Nanobody variants against a Clostridium DUF45 domain-containing protein

The target is a DUF45 domain-containing protein from Clostridium: MSGISMCLEQTPEVDYLKYSFLNSYDICNRVDLNEYYTYYNYLYFQDTLTPVDFIEIRWNDLLGDLAGMCTKTYSGTIIELNPIYLNKYPEEFPSIIVHEMIHLITLDHGDRFLEEVERISKLGLEINVYCKHNLSVEG

The starting nanobody, numbered sequentially rather than by an antibody scheme, is: EVQLVESGGGLVQPGGSLTLSCAASGFTFSGYHMAWYRQAPGKKRELVAYIHTLGQTWYMKSVKGRFTISRDNAKNSVYLQMNSLRAEDTAVYYCAARIQTLTSWYWGQGTLVTVSS

All structures and binding outcomes here are computational estimates, and none has been measured.

The first variant carries Ile99Asn in the binder's CDR3, where the isoleucine only grazes target Leu8. It ranks about level with the starting nanobody, which remains the template, the design on which the next mutation is made. Asn99 has no steady partner, and the pose shifts: binder Thr103 meets target Thr38, while binder His52 leaves target Thr48 and binder Leu102 leaves target Leu17 and Glu35. The isoleucine's hydrophobic bulk seems to add little overall.

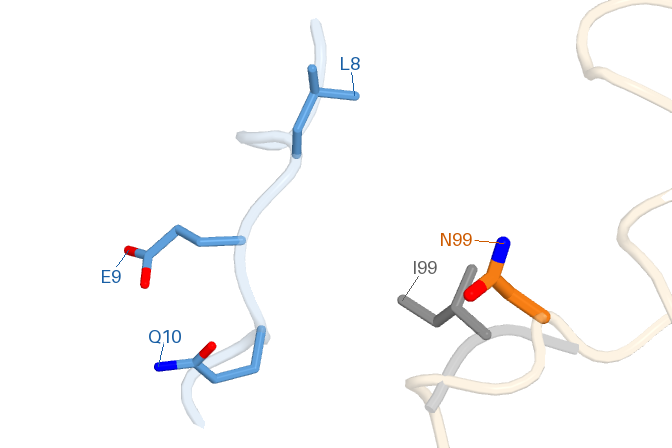
Ile99Asn is shown with the old side chain in gray, the new one in orange, and target Leu8, Glu9 and Gln10 in blue. In every panel, a dashed line is a polar contact in that particular model; the text follows the consensus of the predictions, so the two can differ.

Tyr59Ser removes a CDR2 aromatic ring that makes only marginal contact with target Phe54. The mutation is computed to be unfavorable. The variant cannot be placed on the target with confidence, and so faint an original contact does not readily explain the loss.

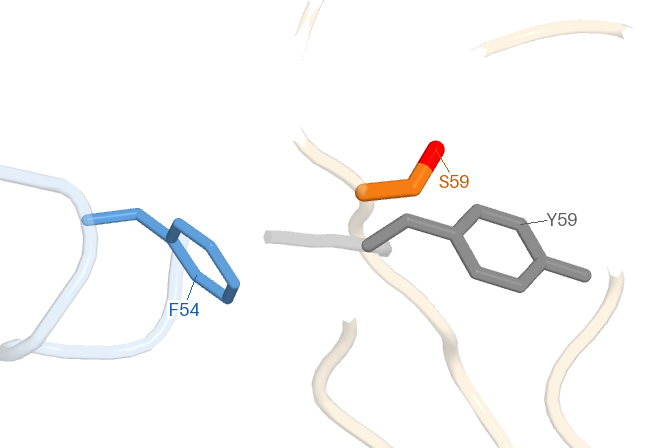
Tyr59Ser is shown beside target Phe54.

Tyr59Phe keeps that ring near target Phe54 and removes only its hydroxyl. Predicted binding is essentially unchanged, and the template keeps Tyr59. The comparison with serine suggests that the ring matters more than the hydroxyl, although this variant's pose is also uncertain.

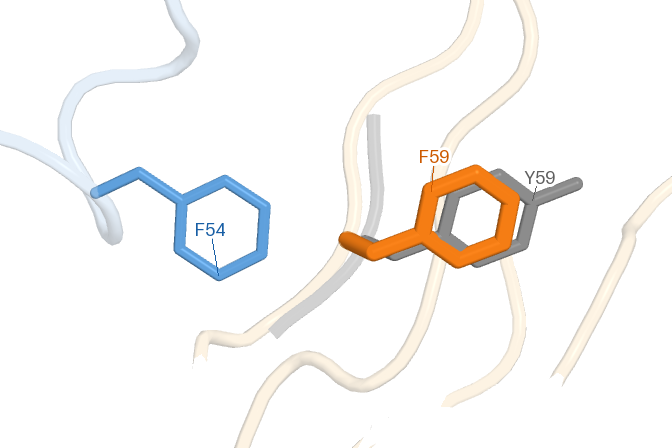
Tyr59Phe is shown beside target Phe54.

His52Tyr changes a CDR2 residue that hydrogen bonds to the backbone of target Gln46 and rests against target Asp47 and Thr48. The variant ranks worse than the template. No reliable pose emerges, but the longer tyrosine may be hard to accommodate so close to the main chain of this target loop.

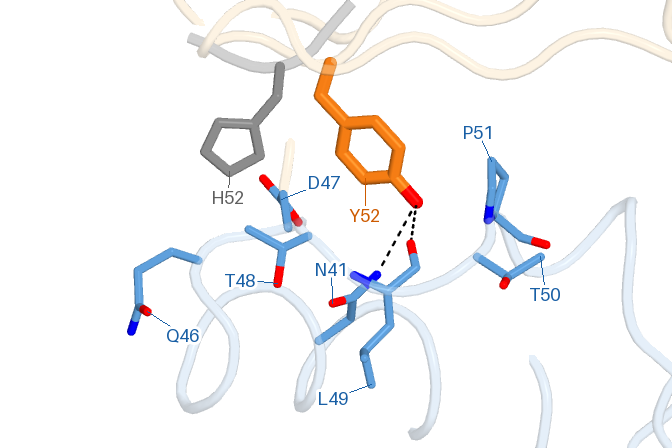
His52Tyr is shown with target Asn41 and the loop from Gln46 to Pro51.

Tyr59Glu puts an acidic side chain in place of the binder ring that brushes target Phe54. The calculation disfavors it and leaves the binding geometry unresolved. Serine and glutamate both lose ground where phenylalanine does not, so an aromatic residue may be useful here, perhaps by supporting the binder's own CDR2 structure.

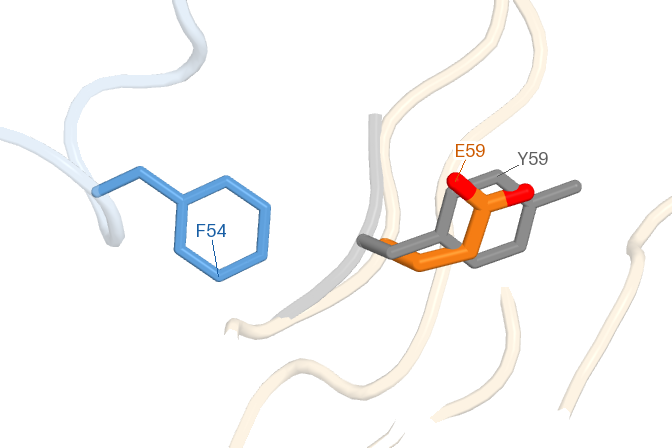
Tyr59Glu is shown near target Phe54, with the variant laid onto the template's pose.

His52Asn substitutes a small amide for the histidine that contacts target Gln46, Asp47 and Thr48. Predicted binding is far stronger, and this variant becomes the template. Asn52 hydrogen bonds to the backbone of target Asp47, and the pose shifts. Binder Tyr50 now lies against target Phe54, binder Arg98 forms a salt bridge with target Asp53, and binder Gln100 hydrogen bonds to target Asp47. Binder Leu102 gives up target Leu17, Glu35 and Thr38. The compact side chain probably lets the nanobody settle differently against the loop, so the benefit may come as much from the rearranged interface as from the asparagine's own bond.

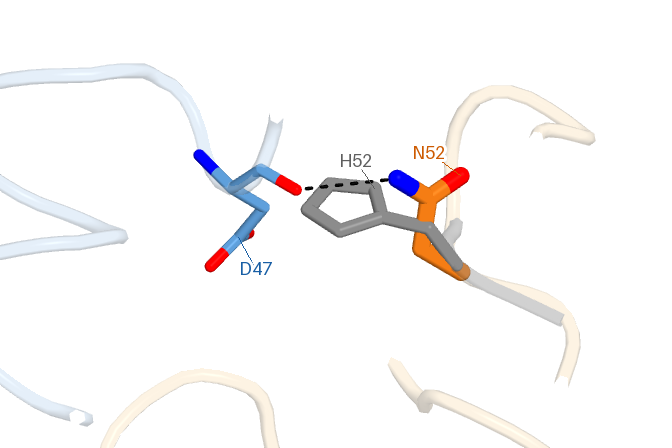
His52Asn is shown with target Asp47, with the previous binder laid onto the new pose.

Gln100Pro replaces the CDR3 glutamine that leans on target Tyr42 and hydrogen bonds to target Asp47. The mutation is computed to be favorable and joins Asn52 in the template. Pro100 retains the contact with Tyr42 but not the hydrogen bond. Proline rings sit well against aromatic side chains and restrict the backbone, and either effect could outweigh the lost polar contact.

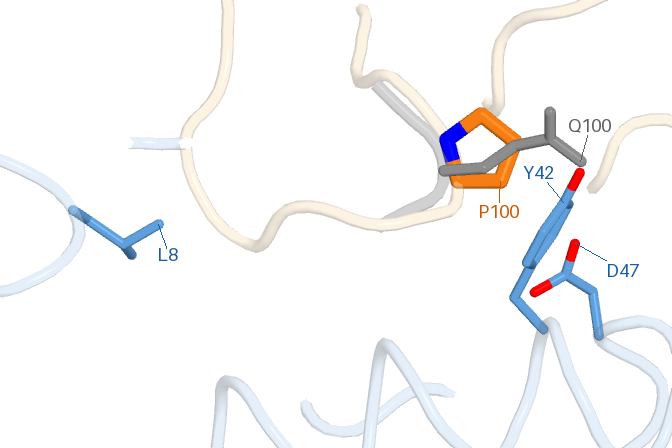
Gln100Pro is shown with target Leu8, Tyr42 and Asp47.

Asn52Arg introduces a long, positively charged side chain where the binder's asparagine bonds to the backbone of target Asp47. It ranks far worse, and the complex cannot be modelled with confidence. An acidic neighbor is evidently not enough to make arginine suitable. Together with the histidine and tyrosine results, this points to a site with room for only a small polar group.

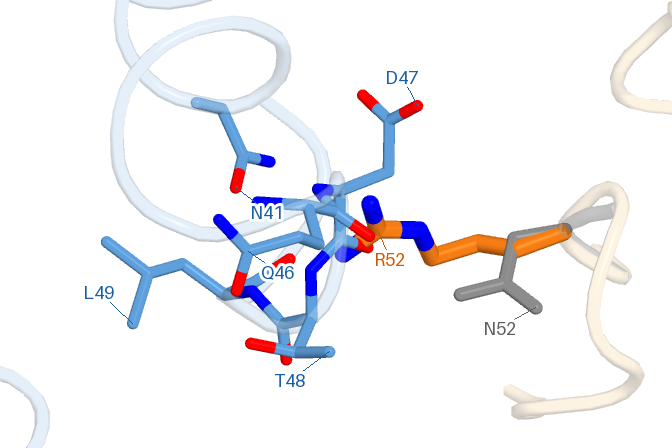
Asn52Arg is shown with target Asn41 and Gln46 through Leu49, with the variant laid onto the template's pose.

Leu54Phe enlarges a CDR2 residue that lightly touches target Gln46 and Thr48. Predicted binding is weaker, so the leucine stays. The binder's new phenylalanine makes only a glancing contact with Gln46. This polar edge of the target loop probably offers little surface on which to bury an aromatic ring.

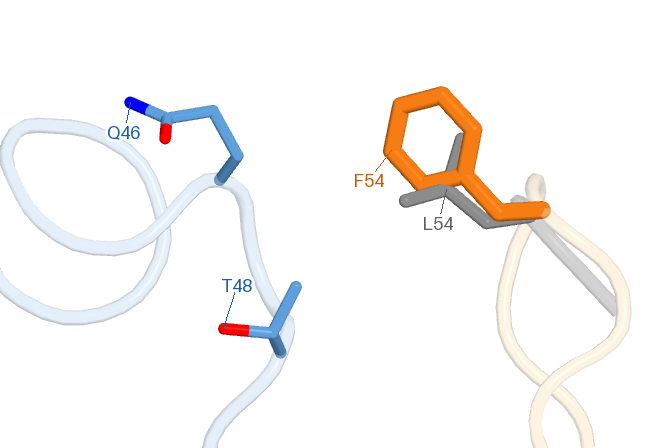
Leu54Phe in the binder is shown with target Gln46 and Thr48.

Trp58Asp exchanges the CDR2 tryptophan that covers target Thr50, Pro51 and Phe54 for a short acidic residue. The calculation strongly disfavors the change and yields no dependable pose. The likely cost is the loss of a broad nonpolar contact, compounded by placing a charge against a largely hydrophobic patch.

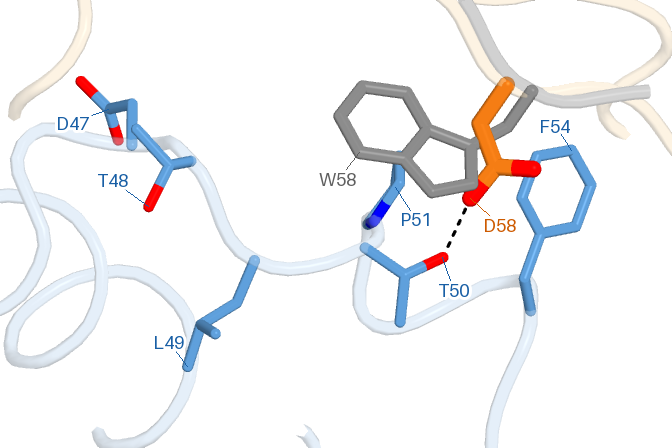
Trp58Asp is shown with target Asp47 through Pro51 and Phe54.

Tyr50Lys alters the CDR2 tyrosine that sits against target Pro51 and Phe54. This variant ranks worse than the template. Lys50 still reaches Pro51 but loses Phe54, and the salt bridge from binder Arg98 to target Asp53 disappears, as do the contacts of binder Thr101 and Thr103 with target Tyr39 and Asn34, respectively. In exchange, binder His33 hydrogen bonds to target Asp47, binder Leu47 meets target Pro51, and binder Trp58 meets target Leu49. These gains apparently do not make up for the missing aromatic contact and charge pair.

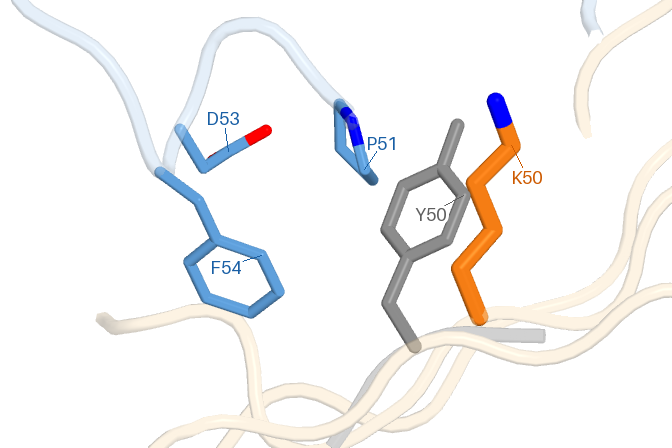
Tyr50Lys is shown with target Pro51, Asp53 and Phe54.

Trp58Tyr puts a smaller aromatic residue in place of the tryptophan spanning target Thr50, Pro51 and Phe54. Predicted binding is much weaker, and the variant's placement is uncertain. Since tyrosine and aspartate both fare badly, the size and shape of the indole seem to matter beyond aromatic character alone.

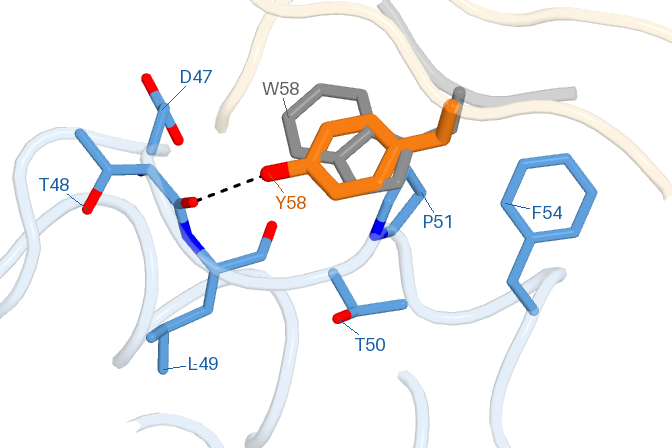
Trp58Tyr is shown with target Asp47 through Pro51 and Phe54.

His33Arg lengthens the CDR1 residue that lies against target Asp47 and gives it a full positive charge. The mutation is computed to be highly unfavorable. Arg33 keeps the contact and adds a salt bridge to Asp47, but binder Thr101 separates from target Tyr39 and binder Thr103 from target Asn34. Accommodating arginine may disturb CDR3, though these contact changes do not fully account for so large a drop.

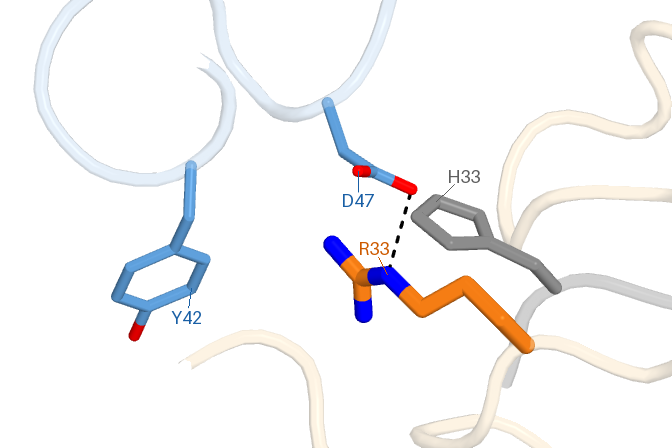
His33Arg is shown with target Tyr42 and Asp47.

Tyr50Val places a short, branched hydrophobic residue where the binder's tyrosine meets target Pro51 and Phe54. It ranks far worse, and the template keeps Tyr50. Valine touches the same target residues, so the identity of its partners does not explain the result. Taken with the lysine variant, it suggests that the patch needs the broad face of a ring.

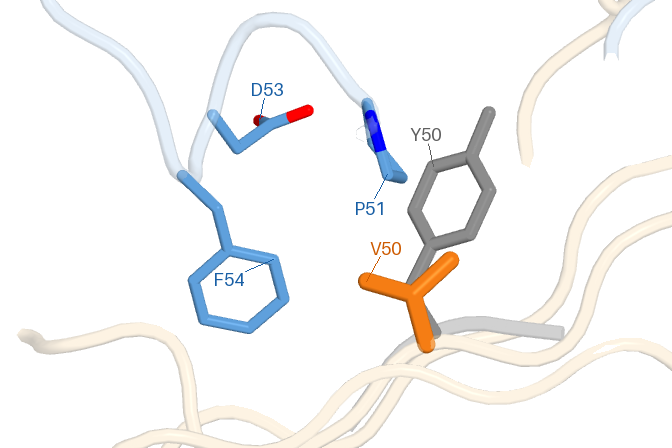
Tyr50Val is shown with target Pro51, Asp53 and Phe54.

Thr101Gly removes the CDR3 side chain that rests on target Tyr39 and Tyr42. The calculation favors this mutation, and it is carried forward. Gly101 lightly skims target Leu8, Glu35, Thr38, Tyr39, Tyr42 and Asp47. Binder His33 gains a hydrogen bond to target Asp47, while binder Thr103 loses target Asn34. Glycine's small size and backbone freedom may let CDR3 fit more comfortably along the target helix.

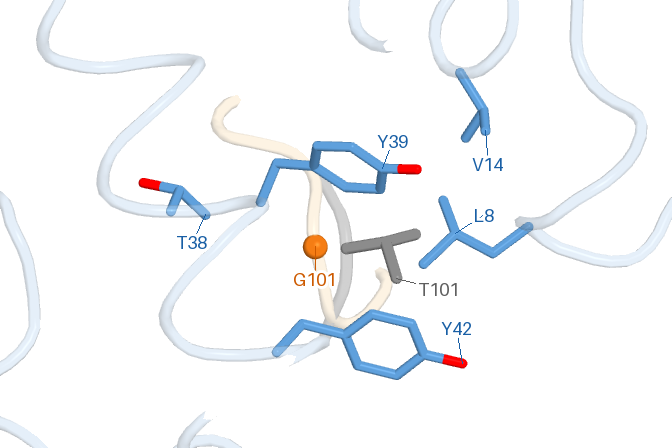
Thr101Gly is shown with target Leu8, Val14, Thr38, Tyr39 and Tyr42.

The best design of the series is His52Asn + Gln100Pro + Thr101Gly, which ranks far better than the starting nanobody and has a confidently predicted interface. Its sequence is: EVQLVESGGGLVQPGGSLTLSCAASGFTFSGYHMAWYRQAPGKKRELVAYINTLGQTWYMKSVKGRFTISRDNAKNSVYLQMNSLRAEDTAVYYCAARIPGLTSWYWGQGTLVTVSS

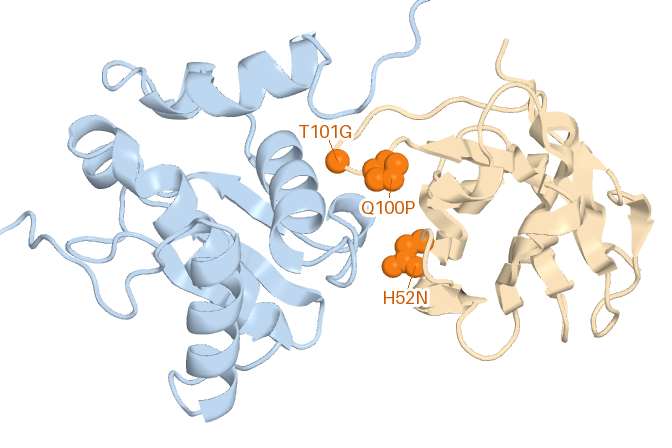
The whole final complex is shown with the target in pale blue, the binder in pale orange, and the side chains that differ from the start as orange spheres.

The predictions favor a binder that covers the target's Thr50, Pro51 and Phe54 patch with large aromatic side chains. In the final model, binder Trp58 spans this patch and target Thr48, binder Tyr50 lies on target Pro51, and the binder's framework Leu47 contacts target Asp53 and Phe54. Target Asp53 also takes a salt bridge from binder Arg98 and a hydrogen bond from binder Tyr37, although binder positions 37, 47 and 98 are not varied here.

Around target Asp47, the preference is for compact polar groups: asparagine at binder position 52 to bond with the backbone, and histidine at position 33, with binder Gln56 resting on the neighboring target Thr48. In CDR3, the calculation favors proline at position 100 against target Tyr42, followed by glycine at 101. In that arrangement, binder Leu102 reaches target Leu8 and Glu13, and binder Thr103 reaches target Glu35 and Thr38.

The binder changes that the predictions argue against are smaller or charged replacements at positions 50 and 58, bulky residues at 52, phenylalanine at 54, and loss of the aromatic ring at 59. They also disfavor arginine at 33 or 52, even though the target's acidic Asp47 lies close by.